Researcher: The target is a DUF2202 domain-containing protein from Rhodospirillales, and the binder is a nanobody.
Target sequence: MTCRRDMEPCGCSTPEGHGRCLTDAARAALLAALDMEYRAAAVYEAVLRRFGPMPPFTHVLRSEQRHAAVLGALLEGHGVAAPPSSYDPAQVSLPASLWEACEAAAAGKEASAERYDRDLLPAAEGHEEVRTVFLRLRDAALHCQLPAFRHWIELHRREEPTGDAA
Starting nanobody, numbered sequentially along the chain: QVQLVESGGRLVQTGGSLRLSCAASGDIFSIESMGWFRQAPGKEREFVAAILRGTGTIYYADSVAGRFTISRDNAKNTVALQMNSLKPEDTAIYYCAAIDVKKAAEGFPYWGQGTQVTVSS

Co-folded model of the target and the binder:
Amino acid sequence: MTCRRDMEPCGCSTPEGHGRCLTDAARAALLAALDMEYRAAAVYEAVLRRFGPMPPFTHVLRSEQRHAAVLGALLEGHGVAAPPSSYDPAQVSLPASLWEACEAAAAGKEASAERYDRDLLPAAEGHEEVRTVFLRLRDAALHCQLPAFRHWIELHRREEPTGDAA
Amino acid sequence: QVQLVESGGRLVQTGGSLRLSCAASGDIFSIESMGWFRQAPGKEREFVAAILRGTGTIYYADSVAGRFTISRDNAKNTVALQMNSLKPEDTAIYYCAAIDVKKAAEGFPYWGQGTQVTVSS
């Protein structure tokens, strides 16, 4: 699995300066992005508890945790307390199989990237540091996480009982 | 080519304790993680616990968390499962399993023969 490793913390605020104050829209977008990462992490943790530490879920969980930390730091740098996750992996409802969970995760990454494009990036207009982070997270979803799930699905398609080997 | 050998399965009473052990041999440097699965009569095989080689991160199934403890002896390439507060629903064949770094996409390609744990009322 290949992922970009140039995800760097945004320097949007320093102790001396608070940069631009977040608009209400940008603040809400940051909190929504953080919530998305928390929810994804809880789902992946639930998968690991149910099926064991199977790649790609081990790798993607670690990525989601890093993404949440970056978003939390960005919020704190703008004077907004980063809330903790409200999601409990033990309460997550999962599909019956790992293969179905992987398909659902892939669909979730597509939806996440679309939400960045349609909602979160526009809401962060005027906040270049926030937008830079959002673009990197959207790119991670499309170019690292989604391909990892699709690669796993493709490798196991031959393993599914479908009848013949056409 | 990795061989896994379990030991320690036996009959115990409800509330009792039991320790399972699994030794790995062969191409042990390729092992990324080792763990335990179990299969009760008439049920699908389910995950119990695993420990990753690199980080030492441990995963437990929700049904055993707080009662079971997995540990690893890297010098002997063994993994142990300490099972406390045993319940009749823990009755199953317990399998040791391992993930190969080079075969990670195959899930757990290596499995032991299994060891029977029976918890009586």
Everything discussed here is computed, not measured: the structures are models, and each effect comes from comparing the interface scores that a structure prediction model gives. The first mutant is L52A/A104P, with L52 in CDR2 and A104 in CDR3. What do these mutations do?

Modeller: Predicted binding is stronger, so both mutations are carried forward. In the starting design, L52 rests against the target's P53 and A104 against its P55. A52 no longer makes a steady contact, while P104 keeps P55, and the binder's I99 gains a contact with P53. Proline is stiffer and bulkier than alanine, which may suit the nonpolar surface at P55, but the two mutations aren't separated.

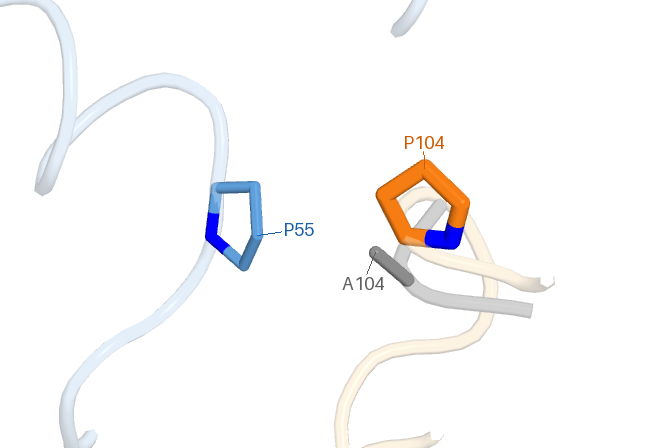
A104P, with the old side chain in gray, the new one in orange and the target's P55 in blue. Throughout, dashed lines are the polar contacts of just the one model drawn; the text counts only contacts that most of the models share.

Researcher: Next is A105R/G107A, both in CDR3. A105 is small and neutral, so what happens when it becomes long and charged?

Modeller: This mutant is predicted to bind worse than the best design so far. A105 touches the target's L155, and its backbone hydrogen-bonds to H156. R105 loses both and reaches the target's E159 instead. A107 makes a firmer contact with the target's M54 than G107 does, but P104 lets go of P55. The opposite charges of R105 and E159 probably don't make up for what is lost.

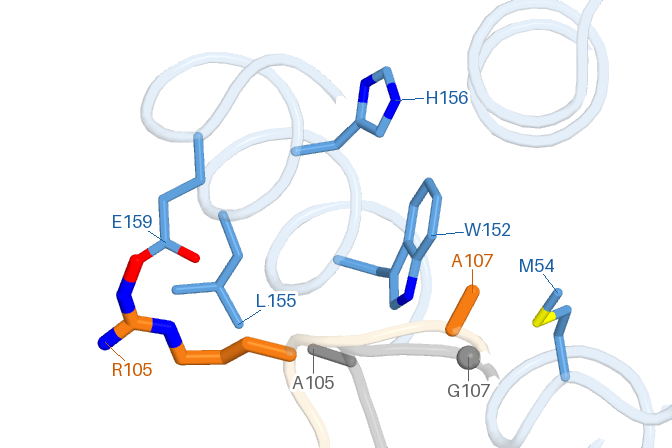
A105R and G107A, with the target's M54, W152, L155, H156 and E159.

Researcher: Then Y59I/A105Q. Y59 is in CDR2. Does it need its ring?

Modeller: The predicted effect is negative, and large. In the best design so far, Y59 lies against the target's L48, P53 and T58, while A105 has its L155 contact and backbone hydrogen bond to H156. For the mutant, the model finds no placement reliable enough to read contacts from. Isoleucine lacks tyrosine's aromatic ring and hydroxyl, which may matter here, though A105Q could be just as responsible.

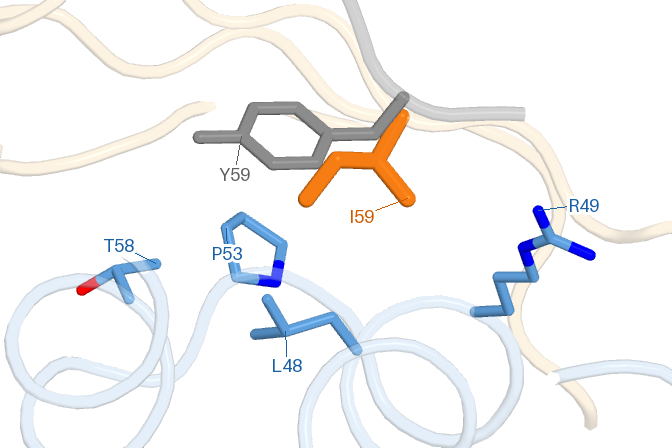
Y59I, with the target's L48, R49, P53 and T58.

Researcher: What about A50L/P104M/A105H? That puts a larger residue at CDR2 position 50 and changes two neighbors in CDR3.

Modeller: It scores far below the best design so far. A50 sits against the target's P53, P104 against P55, and A105 against L155 with its backbone bond to H156. None of these can be traced in the mutant, because its predicted pose is too uncertain. One possibility is crowding, since all three new side chains are longer and more flexible or bulkier than the old ones. The prediction can't say which one matters most.

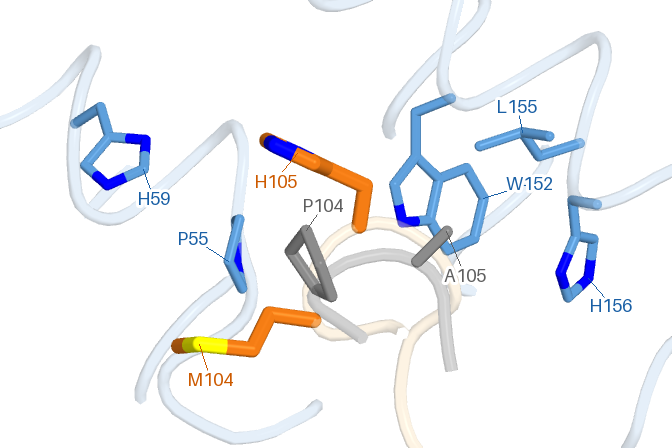
P104M and A105H, with the target's P55, H59, W152, L155 and H156.

Researcher: I99V/A105M is a gentler pair, nonpolar for nonpolar, with both residues in CDR3. How does it fare?

Modeller: Predicted binding is much weaker, gentle or not. I99 touches the target's P53, and the shorter V99 has no steady contact. M105 does reach more of the target than A105 did, touching P56, A148, H151 and L155, but the backbone hydrogen bond to H156 is gone. The lost methylene at position 99 may cost more than the methionine brings, though the pair is only seen together.

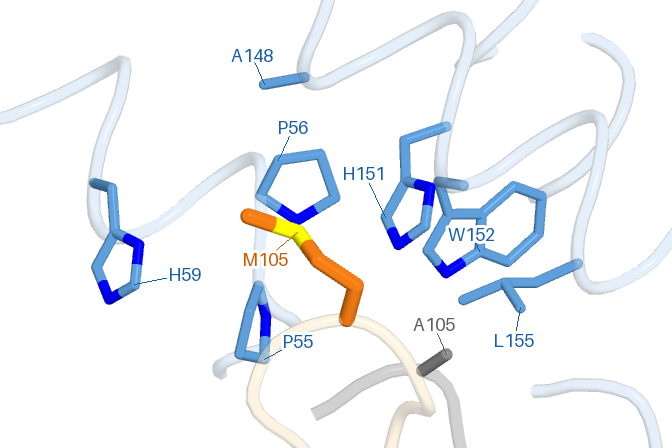
A105M, with the target's P55, P56, H59, A148, H151, W152 and L155.

Researcher: Now Y59G/I99S, which trims both side chains back.

Modeller: This mutant is predicted to bind far worse. Y59 covers the target's L48, P53 and T58, and I99 touches P53. Afterwards the model offers no trustworthy pose. Glycine has no side chain and serine is small and polar, so the likely problem is that too little nonpolar surface is left to face P53.

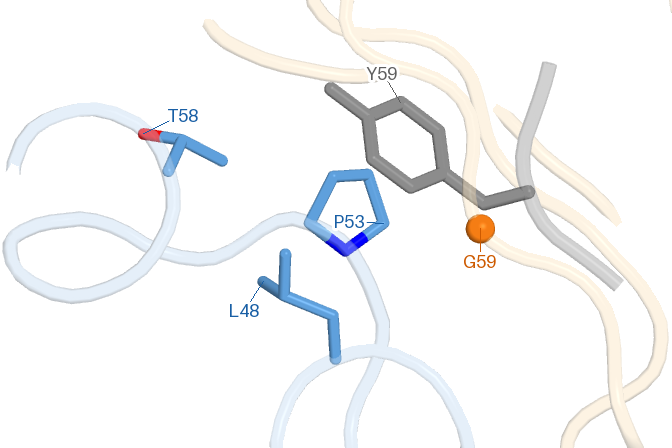
Y59G, with the target's L48, P53 and T58.

Researcher: And A50S/Y59H/G107N, which brings in more polar residues at two CDR2 positions and one in CDR3?

Modeller: Predicted binding is sharply reduced. A50 touches the target's P53, Y59 touches L48, P53 and T58, and G107 only grazes M54. No dependable contacts can be read for the replacements. Added polarity next to the target's prolines and leucine is a plausible cause, but three mutations arrive together and none can be singled out.

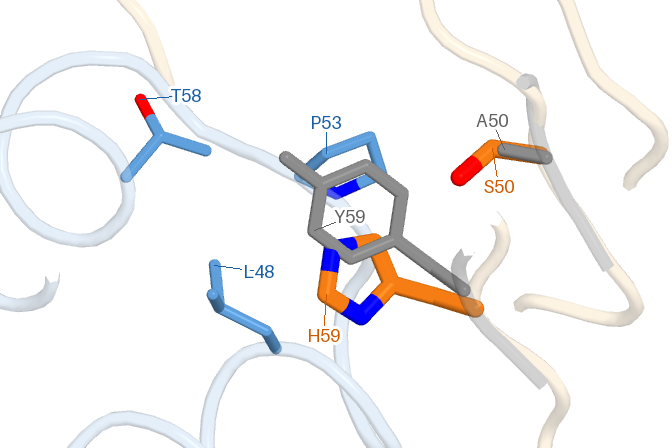
Y59H and A50S, with the target's L48, P53 and T58.

Researcher: S33I/F108Y comes next. S33 is in CDR1 and F108 in CDR3. One mutation removes a hydroxyl and the other adds one.

Modeller: Predicted binding is improved, and both mutations join the best design so far. S33 only brushes the target's P53, whereas I33 sits firmly against it. F108 touches P53 and M54. Y108 stays on M54, and its side chain hydrogen-bonds to the backbone of P53. I99 loses its P53 contact along the way. A nonpolar residue facing proline, plus a hydroxyl that finds a polar partner, would fit the gain.

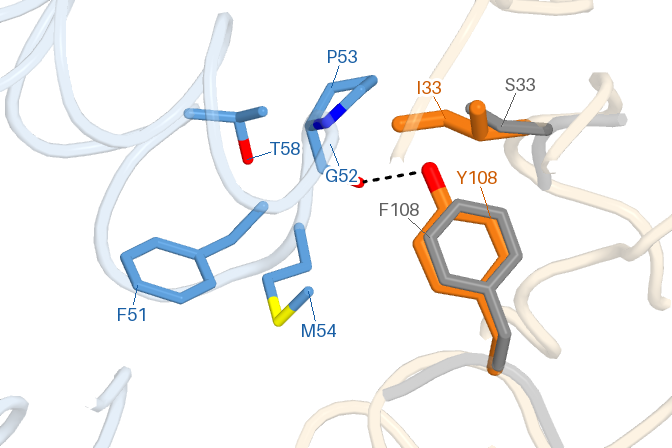
F108Y and S33I, with the target's F51, G52, P53, M54 and T58.

Researcher: A105R/Y108F puts arginine at 105 again and takes the new hydroxyl away. Does the changed background help the arginine?

Modeller: No, the mutant scores below the best design so far. A105 now touches the target's W152 and L155 and keeps its backbone bond to H156. R105 hydrogen-bonds to H151 and still touches L155, but loses W152 and the bond to H156. F108 lies against P53 and M54 without tyrosine's hydrogen bond. I99 and P104 also lose their contacts with M54 and P55. The missing hydroxyl may contribute, as may the arginine.

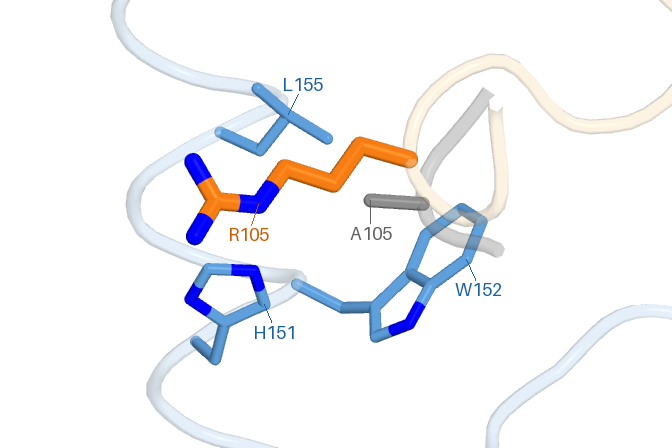
A105R, with the target's H151, W152 and L155.

Researcher: Consider Y59F/P104E/Y108N. Y59F keeps the ring, while the two CDR3 mutations are more drastic.

Modeller: Its predicted binding is far weaker, and the whole pose shifts. F59 keeps the target's P53 but loses L48. E104 gives up P55 and merely skims H151. N108 loses both M54 and the hydrogen bond to P53, ending up near E159. P109 picks up M54, while F47 in the framework lets go of R49. A charged residue in place of proline probably suits the nonpolar P55 badly, but the shift has three possible sources.

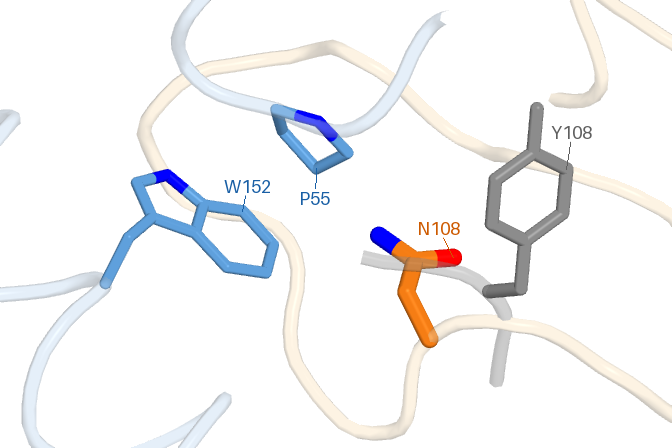
Y108N, with the old binder laid onto the new pose and the target's P55 and W152.

Researcher: I99F/P104W places two large aromatics in CDR3. Is there room for them?

Modeller: Predicted binding is unchanged, so neither is kept, even though the pose moves. I99 touches the target's M54, and F99 touches M54 and P55. P104 touches only P55. W104 spreads over L98, W99, C102, W152 and H156 and hydrogen-bonds to the backbone of P55. In exchange, I33 loses P53, Y59 loses L48, and the binder's D62 comes close to the target's E45, which has the same charge. The gains and losses seem to cancel out.

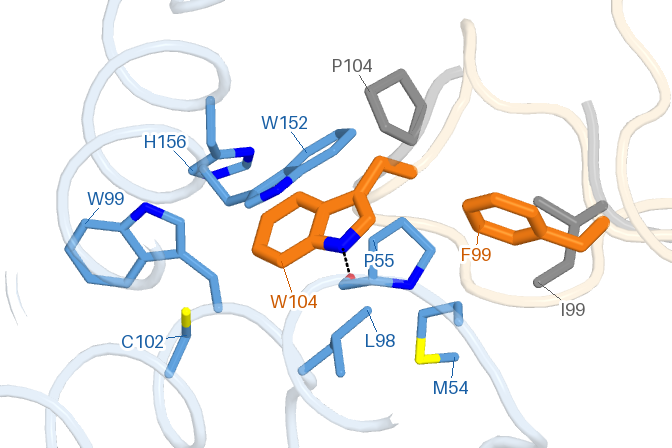
P104W and I99F, with the old binder laid onto the new pose and the target's M54, P55, L98, W99, C102, W152 and H156.

Researcher: I33L/A50S looks modest: one nonpolar swap in CDR1 and one added hydroxyl in CDR2.

Modeller: Yet the predicted effect is strongly negative. Both I33 and A50 rest against the target's P53, and the model no longer settles on a credible pose for the mutant. Leucine is the same size as isoleucine but branches differently, and serine is more polar than alanine. Either could disturb the fit at P53, and the contacts don't show which.

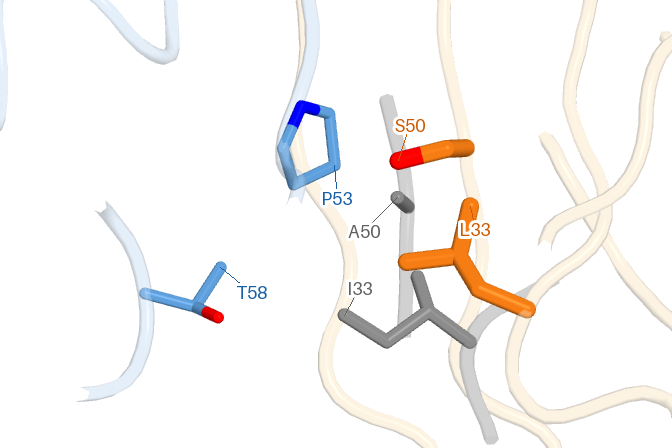
I33L and A50S, with the target's P53 and T58.

Researcher: A52T/A105M/P109I returns methionine to position 105, this time with I99 intact.

Modeller: This one is predicted to bind better, and all three mutations are carried forward. Positions 52 and 109 have no steady target contact before or after. A105 touches W152 and L155. M105 touches P55, P56, H151 and W152, and its backbone still bonds to H156. The long, nonpolar methionine probably suits this surface, although A52T and P109I could help indirectly.

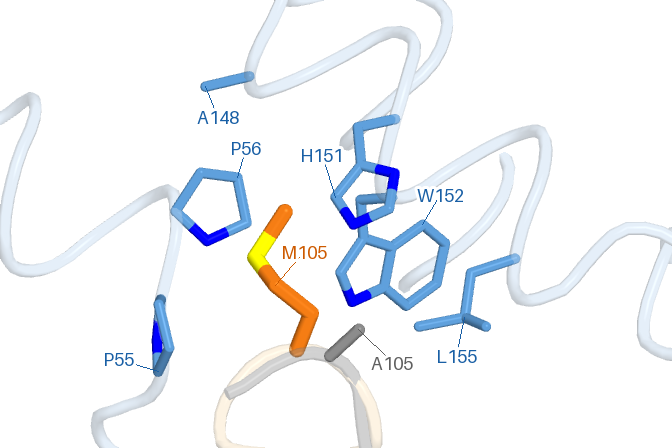
A105M, with the target's P55, P56, A148, H151, W152 and L155.

Researcher: What do I28T in CDR1 and V101A in CDR3 do as a pair?

Modeller: They leave predicted binding about level with the best design so far, which stays as it is. Neither position steadily touches the target, with the old residue or the new one. That fits the lack of effect.

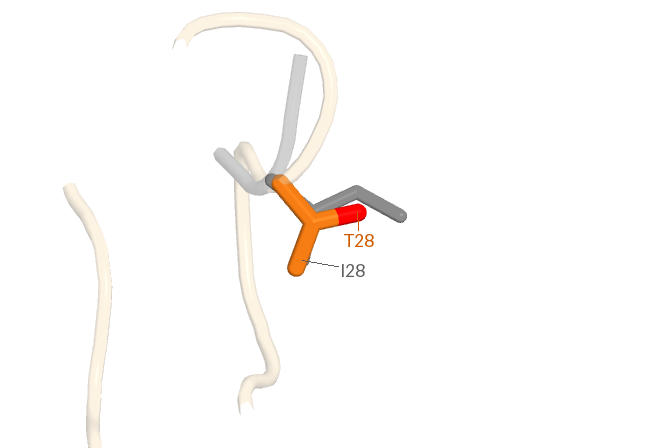
I28T, with no target residue close enough to be drawn.

Researcher: And R53W/G54I, a larger change in CDR2?

Modeller: Again there is no real predicted difference, and the mutations aren't kept. All four side chains, old and new, lack steady target contact. Even a big change in size and charge seems to matter little when the residue faces away from the interface.

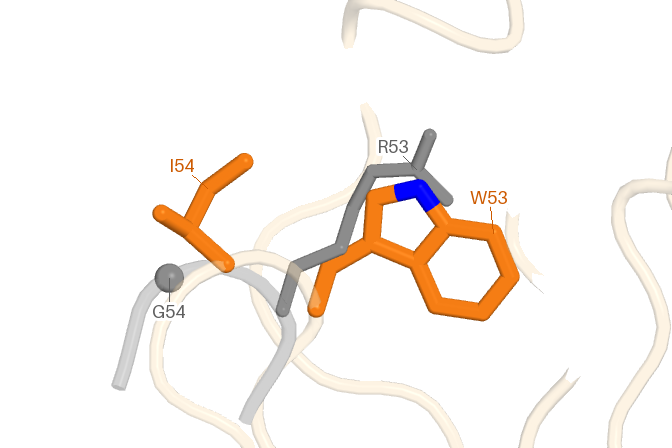
R53W and G54I, with no target residue close enough to be drawn.

Researcher: I99V/Y108R tries valine at 99 once more, with a positive charge at 108.

Modeller: The mutant scores far below the best design so far. V99 holds M54 and adds P55, but R108 loses M54, P53 and the hydrogen bond to the P53 backbone, only grazing W152. The pose shifts: D62 loses its salt bridge with the target's R49, and P104 and M105 both leave P55. New contacts with P161 from R45 and Y95 don't compensate. A positive charge probably can't replace tyrosine here.

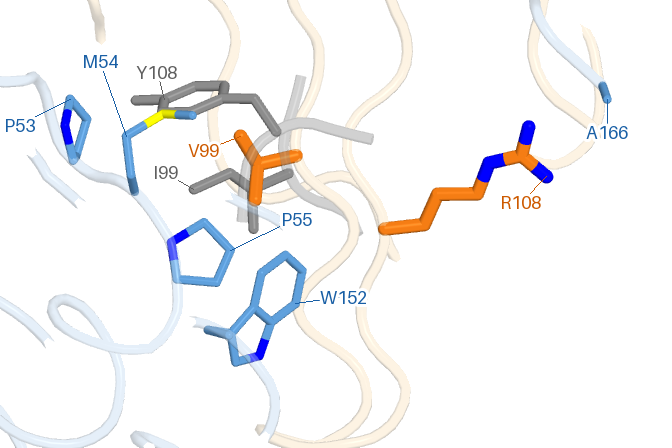
Y108R and I99V, with the old binder laid onto the new pose and the target's P53, M54, P55 and W152.

Researcher: P104L/M105F keeps both CDR3 positions nonpolar. Is that enough?

Modeller: Not according to the prediction, which puts binding much weaker. The contacts don't explain it: L104 still touches P55, and F105 keeps all of M105's contacts, adding A148 and a backbone hydrogen bond to W152. Something they don't capture, perhaps the loss of proline's stiffness, must be involved.

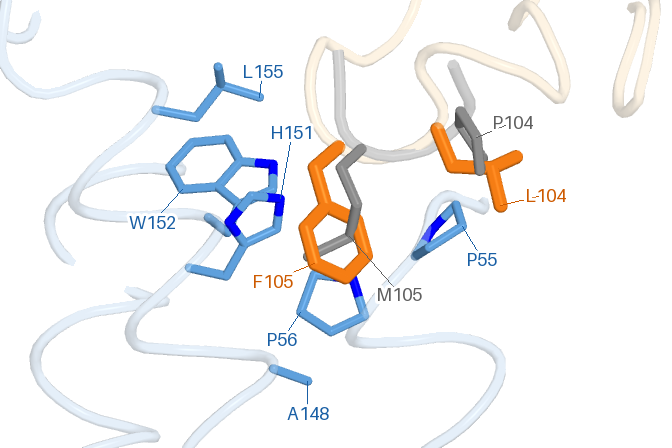
M105F and P104L, with the target's P55, P56, A148, H151, W152 and L155.

Researcher: So which design ends up best?

Modeller: The one carrying S33I, L52T, A104P, A105M, F108Y and P109I. It is predicted to bind far better than the starting design.
Final design: QVQLVESGGRLVQTGGSLRLSCAASGDIFSIEIMGWFRQAPGKEREFVAAITRGTGTIYYADSVAGRFTISRDNAKNTVALQMNSLKPEDTAIYYCAAIDVKKPMEGYIYWGQGTQVTVSS

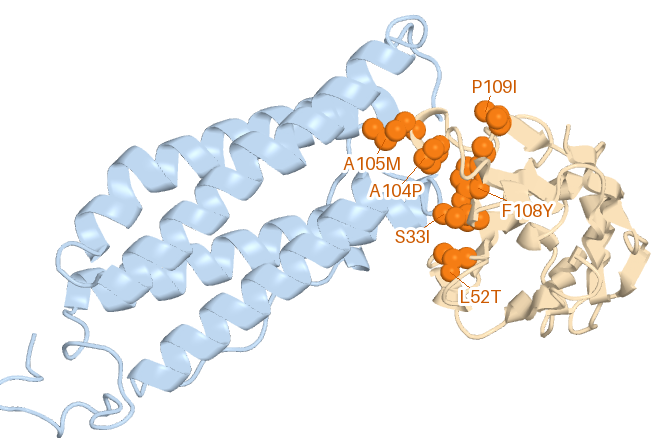
The whole final complex, with the target in pale blue, the binder in pale orange and the side chains that differ from the start as orange spheres.

Researcher: What does this target want from a binder?

Modeller: The predictions favor a snug, mostly nonpolar surface around the target's loop from G52 to P56, with a few well-placed polar bonds. At P53, they favor isoleucine at 33, small alanine at 50 and tyrosine at 59; every mutant that changes 50 or 59 does far worse, though always with other mutations present. Tyrosine at 108 adds a hydrogen bond to the P53 backbone, and phenylalanine, asparagine and arginine there all appear in weaker mutants. Isoleucine at 99 serves M54: valine and serine come with large losses, while phenylalanine breaks even beside W104. Proline at 104 suits P55, where only tryptophan, in that same pair, holds level.

At 105, methionine reaches P55, P56, H151 and W152, but it doesn't rescue a mutant with I99V. Arginine, glutamine, histidine and phenylalanine there all sit in losing mutants. F47, against R49, F51, G52 and P53, and D62, paired with R49, are never mutated, so keeping them is a sensible default rather than a tested lesson. Positions 28, 53, 54 and 101 seem free to vary. The main things to avoid are charge or extra polarity facing the prolines, and trimming the side chains that cover them.